The target was a bacterial transcriptional regulator of the AraC family.

Target sequence: MSENVLLVKNMVCRRCLLAVENVLANASISYQQVIVGEIHLVQPLSAEQYVSVSSCLAAIGLELIDNRTSGLIEKIKQLVIKKVRKEVDDKEHKMNLSAYLSQNLYHEYTYLSSLFSSVEGRTIENYFIQQRIEKVKELLVYNEMTLSAIAFEMDYSSVAHLSNQFKQITGLTPSHFKKVGSAKRKLLDQL

Starting minibinder sequence: SQADDYVRDPLQLLERKHDRAIREGDLGYARRRLRAMQTFRGVLRDIIQSGYAQGAERRFARFWHRQFSQAIRAARRALAAQ

Predicted structure:
């Protein structure tokens, strides 16, 4: 994924996306899509294309992110997923998210948070919430756990807290999502 | 929304599988796909009738119930023409 994907700092608004598309078009560079913080290319840039695109982006206040920085963003995402899935030791499980990331990545959390937001267009905290909701969907659809047990397992303060956040993110209550998801799963099993 | 994609994808898949089954003359499979559409629509009807669905959730369920109803009518017509 990283070889054909350029990460772009501060590319977090719709006007920025259009400006980047114009830069690529003017340079005759084929691309698959431009989304918040990312340029998905058909093929890697030549050295000359990279310099040209970097210069044009800089002129409009955007910055291509080097390999070390893109590696750091990927590490943040991987660590968040591990913490959500409880694939961490007992000490790390008990740590709050900011301390956990700072310790594992050897950077102050304010730096990590600012970097992540500038590239991803969302906070690390919101990313964590979204990943936690993805796990809740998995648990609901397999119908192995009560909503109460899921709220406990996923560190929600209450079923109400889980339900409200779930509805905010997905558009449905956990109960209704479970019904729809179970119907979808049965359909796929019968194909 | 995330919920929209979660319903749109299975509806489109059911429509494609039903249409293919009709073209290939596999009417048993086509009827099973129609029944799956009806079952999925029933889940959406239950959400509408629960009395707890409000606002955007109720609009979601009503919209997709209509989409499934359209697909079911089309599937029934295709089977009747066989």
């Amino acid at each position: 994924m990283s070889e054909n994907v350029l990460l772009v700092k501060n590319m977090v608004c719709r006007r920025c996306l259009l400006a980047v598309e114009n830069v690529l078009a003017n340079a005759s560079i084929s691309y698959q899509q431009v989304i918040v913080g990312e340029i998905h290319l058909v093929q890697p840039l030549s050295a000359e294309q990279y310099v040209s695109v970097s210069s044009c982006l800089a002129a409009i206040g955007l910055e291509l992110i080097d390999n070390r920085t893109s590696g750091l963003i990927e590490k943040i995402k991987q660590l968040v997923i591990k913490k959500v899935r409880k694939e961490v030791d007992d000490k790390e499980h008990k740590m709050n998210l900011s301390a956990y990331l700072s310790q594992n990545l050897y950077h102050e959390y304010t730096y990590l948070s600012s970097l992540f937001s500038s590239v991803e267009g969302r906070t690390i905290e919101n990313y964590f919430i979204q990943q936690r909701i993805e796990k809740v969907k998995e648990l609901l659809v397999y119908n192995e756990m009560t909503l109460s047990a899921i709220a406990f397992e996923m560190d929600y303060s209450s079923v109400a807290h889980l339900s409200n956040q779930f509805k905010q993110i997905t558009g449905l209550t956990p109960s209704h999502f479970k019904k729809v998801g179970s119907a979808k799963r049965k359909l796929l099993d019968q194909l | 929304s995330q919920a929209d994609d979660y319903v749109r994808d299975p509806l489109q898949l059911l429509e494609r599988k039903h249409d293919r089954a009709i073209r290939e003359g596999d009417l048993g499979y086509a009827r099973r796909r129609l029944r799956a559409m009806q079952t999925f629509r029933g889940v959406l009807r239950d959400i509408i009738q629960s009395g707890y669905a409000q606002g955007a959730e109720r609009r979601f369920a009503r919209f997709w119930h209509r989409q499934f109803s359209q697909a079911i009518r089309a599937a029934r017509r295709a089977l009747a023409a066989q």

Every structure and every effect on binding described here was predicted by computation, not measured.

The first mutant, V43K, scored below the starting design. Binder Val43, in helix 2, had rested against target Lys179 and Val180, whereas the lysine mutant could not be placed reliably. A positive charge beside Lys179 may have been repelled. The starting design remained the incumbent.

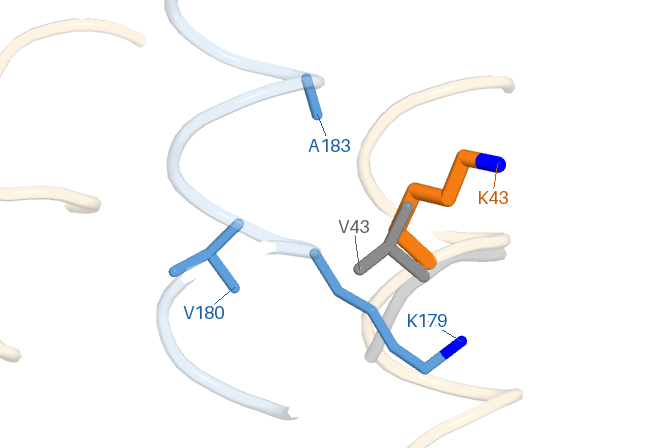
V43K near target Lys179, Val180 and Ala183, with the old side chain gray, the new one orange and target residues blue. These views use one predicted model apiece and draw its polar contacts as dashes; the description keeps to bonds found in a majority of the models.

Y29H left predicted binding about the same and was not kept. Binder Tyr29, in helix 2, only grazed target Leu191, and histidine made no consistent contact, so there was probably little to lose. Binder Tyr6 gained contacts elsewhere, without net benefit.

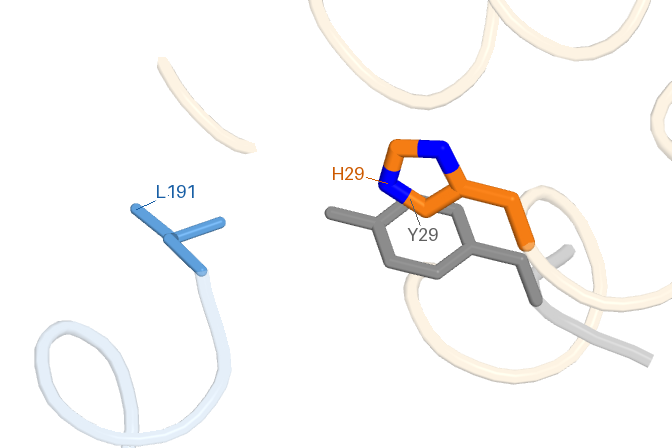
Y29H beside target Leu191.

I47H was predicted to weaken binding greatly. Binder Ile47, in helix 2, had leaned on target His176, and the mutant had no dependable binding mode. A flat, polar imidazole seemed a poor substitute for a branched hydrocarbon there.

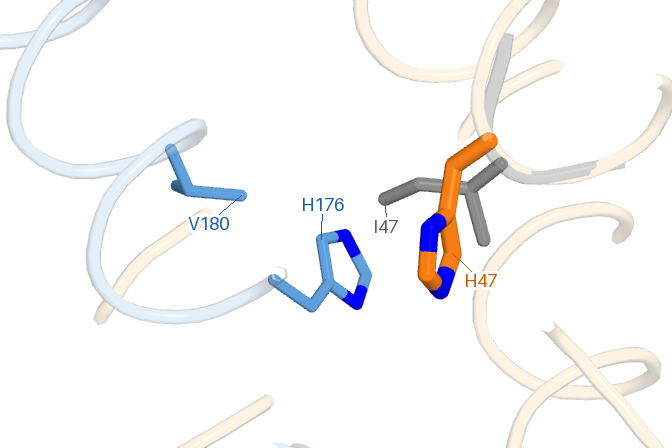
I47H with target His176 and Val180.

P10F was a far better predicted binder and became the incumbent. In binder helix 1, Pro10 had touched only target Lys184, while phenylalanine reached Lys184, Leu187 and Leu188. Binder Thr39 and Phe40 also met target Leu187, and binder Tyr6 met target Val180, although binder Leu13, Leu14 and Val43 lost contacts. The ring probably buried hydrophobic surface that proline could not reach, and removing a proline may also have steadied the helix.

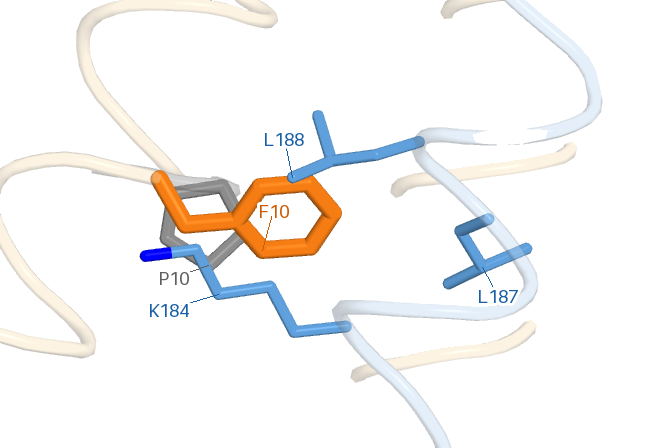
P10F with target Lys184, Leu187 and Leu188.

The calculation strongly disfavored I47D. With aspartate replacing the isoleucine that lay against target His176, the complex was again uncertain. Since histidine and aspartate both fared badly, this binder position appeared to need nonpolar bulk.

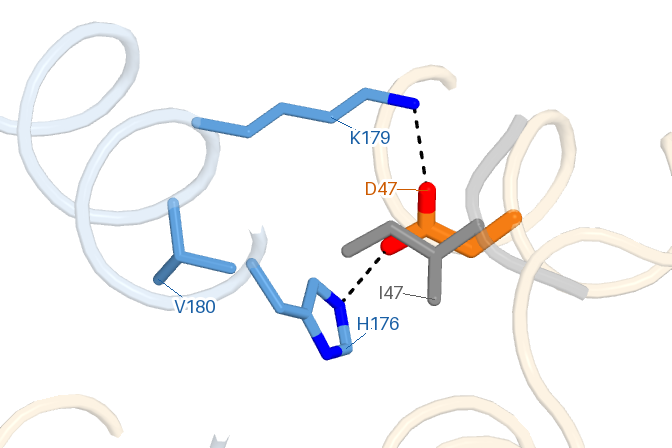
I47D near target His176, Lys179 and Val180.

V7K/S50E scored far below the incumbent. Binder Val7, in helix 1, had only brushed target Val180, as the binder's loop residue Ser50 had target His176. Such light contacts did not explain the loss, and the mutant gave no trustworthy structure to show which new charge mattered.

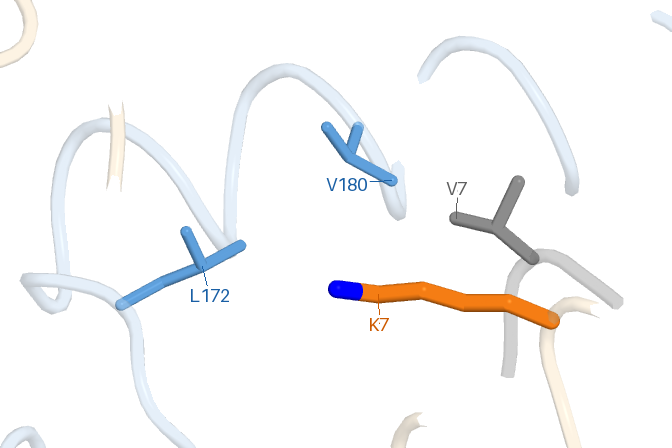
V7K laid onto the earlier design's pose, with target Leu172 and Val180.

Q2F/F40W was a much poorer predicted binder. Binder Gln2, in helix 1, had hydrogen-bonded to target Lys137 and touched Ile169 and Thr170. Binder Phe40, in helix 2, had nestled among target Val180, Ala183, Lys184 and Leu187. The mutant's placement was unresolved. Phenylalanine cannot make glutamine's side-chain hydrogen bond, and tryptophan may have been too large, but neither swap was tested alone.

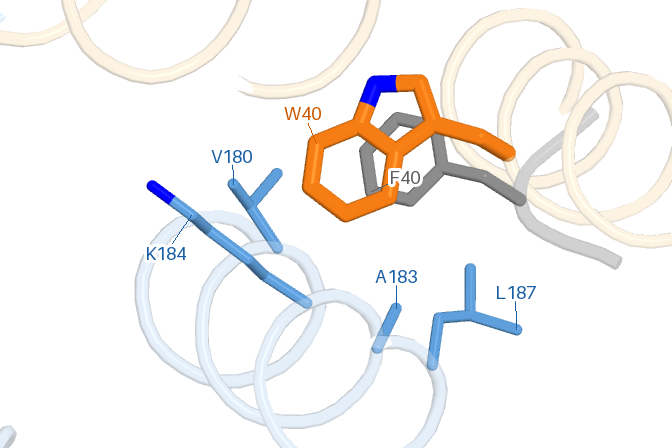
F40W among target Val180, Ala183, Lys184 and Leu187.

Q54D was predicted to strengthen binding and joined P10F in the incumbent. The binder's loop residue Gln54 had lacked a lasting partner, whereas aspartate formed a salt bridge with target Lys167. Binder Gln2 also gained a hydrogen bond to target Gln130. Pairing opposite charges at a previously idle position was the likeliest source of the gain.

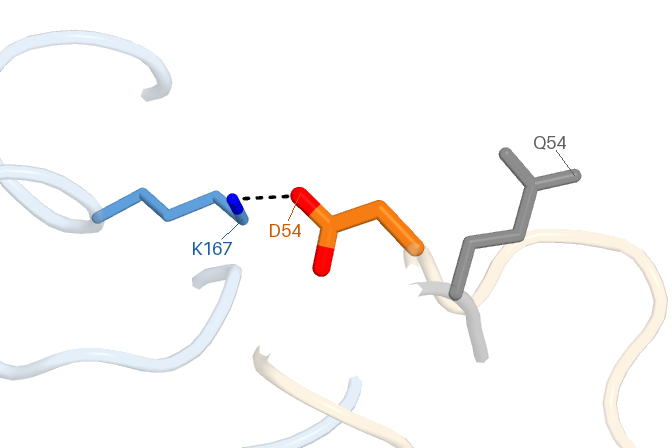
Q54D beside target Lys167.

Y6W was disfavored by the calculation. Binder Tyr6, in helix 1, had lain across target Phe177, Val180, Gly181 and Lys184, and tryptophan retained only Gly181 and Lys184. Glycine leaves room for a ring to approach a helix closely, but the wider indole apparently fitted that space less well.

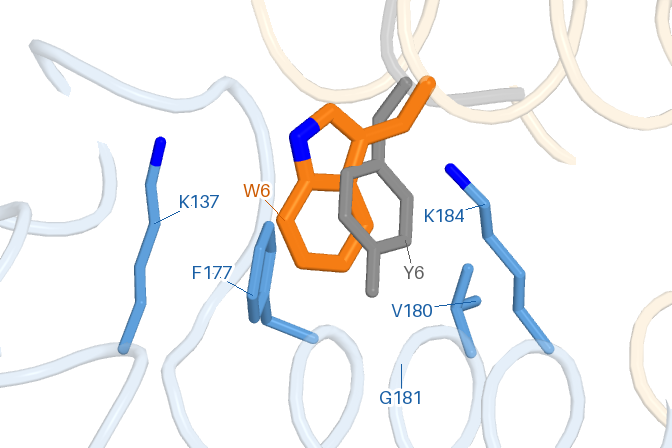
Y6W with target Lys137, Phe177, Val180, Gly181 and Lys184.

Q2N/E57Q was predicted to weaken binding. Binder Asn2 kept the hydrogen bond to target Lys137, exchanged Gln130 for Glu134 as a partner and lost Ile169. In binder helix 3, Gln57 preserved glutamate's hydrogen bonds to target Thr173 and His176 but no longer touched Lys167. Removing the negative charge near that lysine was a plausible cost, though the shorter side chain at position 2 could have contributed.

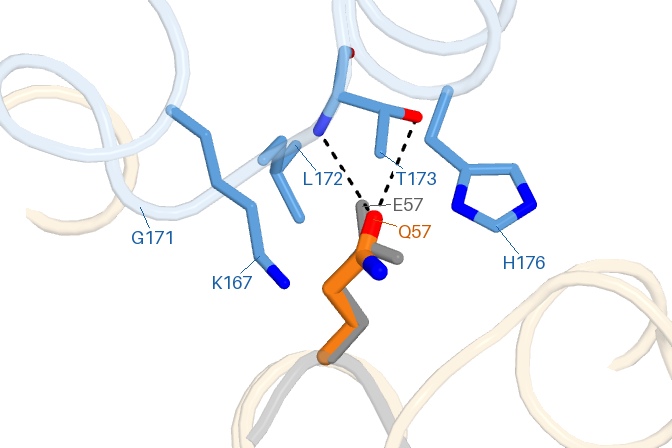
E57Q with target Lys167, Leu172, Thr173 and His176.

R33L/Y52D scored above the incumbent, and both swaps were carried forward. In binder helix 2, Leu33 touched target Leu191 as arginine had, and binder Tyr29 now settled against the same residue. In the binder loop, Asp52 hydrogen-bonded to target His176, which tyrosine had merely skimmed. The gain could have come from the better nonpolar match, the new hydrogen bond or both.

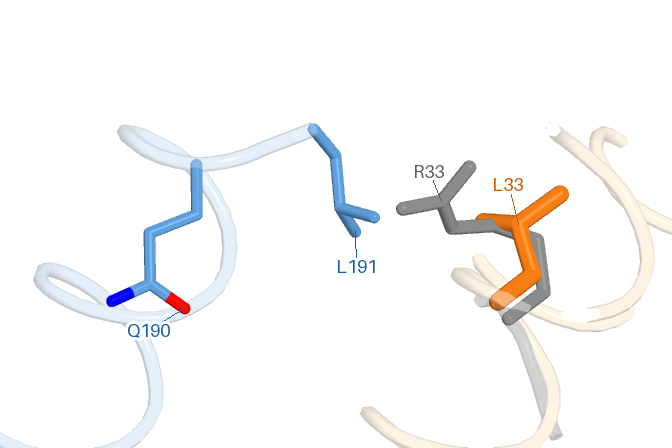
R33L beside target Gln190 and Leu191.

A36E/F60N was heavily disfavored by the calculation. Binder Ala36, in helix 2, had sat against target Leu187 and Leu191, and binder Phe60, in helix 3, against target Leu172. No reliable complex emerged for the mutant. Both swaps put polar groups where leucines had been covered, so either could have spoiled the hydrophobic fit.

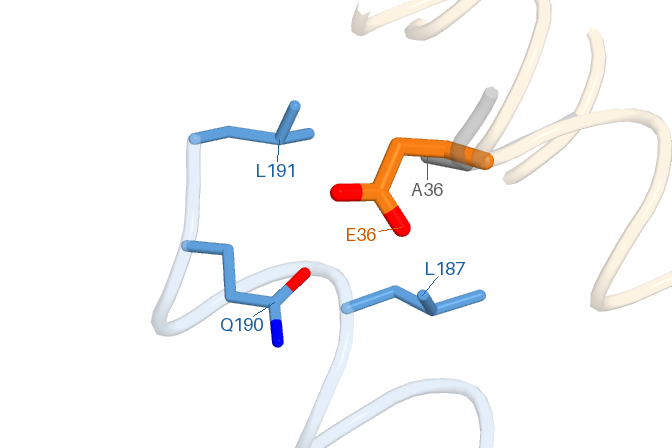
A36E near target Leu187, Gln190 and Leu191.

Y6F/T39V scored about level with the incumbent and was not adopted. Binder Phe6 covered the same target residues as tyrosine, and Val39, in binder helix 2, met target Leu187 as threonine had. Binder Val43 regained contact with target Val180. Each swap removed a hydroxyl while roughly preserving shape, which suggested that neither hydroxyl was essential.

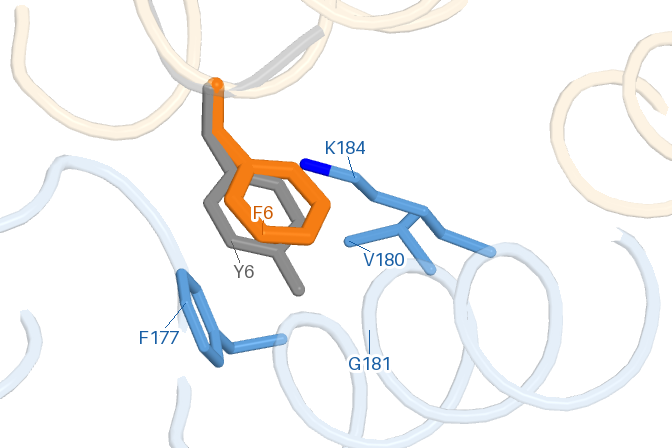
Y6F with target Phe177, Val180, Gly181 and Lys184.

Y6W/E57H was predicted to weaken binding sharply. Binder Trp6 again lost target Phe177. Binder His57 kept the hydrogen bond to the backbone of target Thr173 but lost glutamate's bonds to the Thr173 and His176 side chains. Y6W alone had done less harm in an earlier incumbent, so the histidine probably added to the damage.

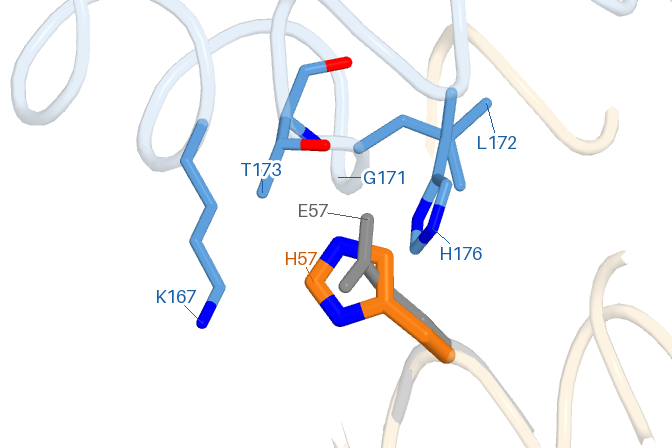
E57H with target Lys167, Leu172, Thr173 and His176.

R32F/E57N was a poorer predicted binder than the incumbent. In binder helix 2, Phe32 replaced arginine's hydrogen bond to the backbone of target Gln190 with packing against Gln190 and Leu191. Binder Leu14 and Lys17 now touched that leucine instead of binder Tyr29 and Leu33. Binder Asn57 still hydrogen-bonded to target His176 but lost Lys167 and Thr173. The shorter, neutral asparagine may have been responsible, although the rearrangement around target Leu191 could not be excluded.

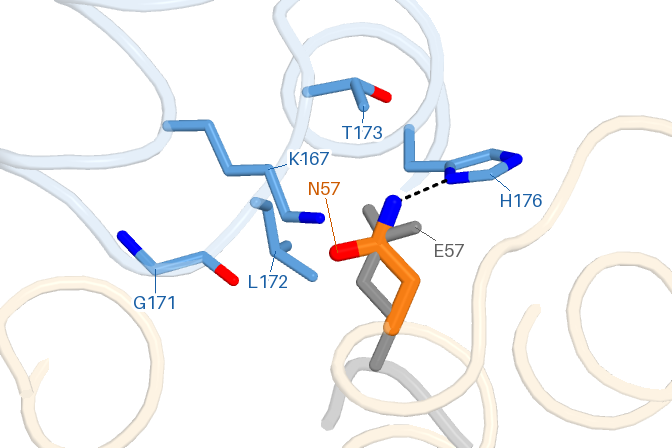
E57N with target Lys167, Leu172, Thr173 and His176.

The best design overall carried P10F/R33L/Y52D/Q54D. It was a far better predicted binder than the start, and its interface was modelled with confidence.

Final sequence: SQADDYVRDFLQLLERKHDRAIREGDLGYARRLLRAMQTFRGVLRDIIQSGDADGAERRFARFWHRQFSQAIRAARRALAAQ

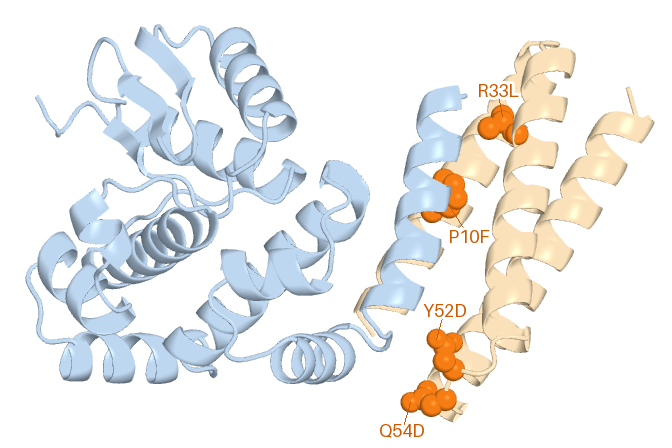
The whole final complex, with the target pale blue, the binder pale orange and side chains that differ from the start as orange spheres.

Taken together, the predictions favored a largely nonpolar binder face along the target's helical surface from His176 to Leu188 and on to Leu191. They preferred phenylalanine at binder position 10, against target Lys184, Leu187 and Leu188, and tyrosine or phenylalanine at position 6, over target Gly181. Binder Val43 and Ile47 were best left aliphatic. Binder Leu33, Ala36, Phe40 and Phe60 supplied further nonpolar contacts, though they were varied only in paired swaps.

Around target Lys167, Thr173 and His176, the calculation favored acidic binder residues: Asp54 most clearly, with Asp52 and Glu57 supported by paired swaps. Binder Gln2 supplied a hydrogen bond to target Lys137, and the backbone of binder Ala3 another to target Thr170. The predictions argued against lysine at binder position 43, polar side chains at 47 and tryptophan at 6. Less certainly, they disfavored enlarging Phe40, making positions 36 and 60 polar, or replacing the long, charged side chain of Glu57.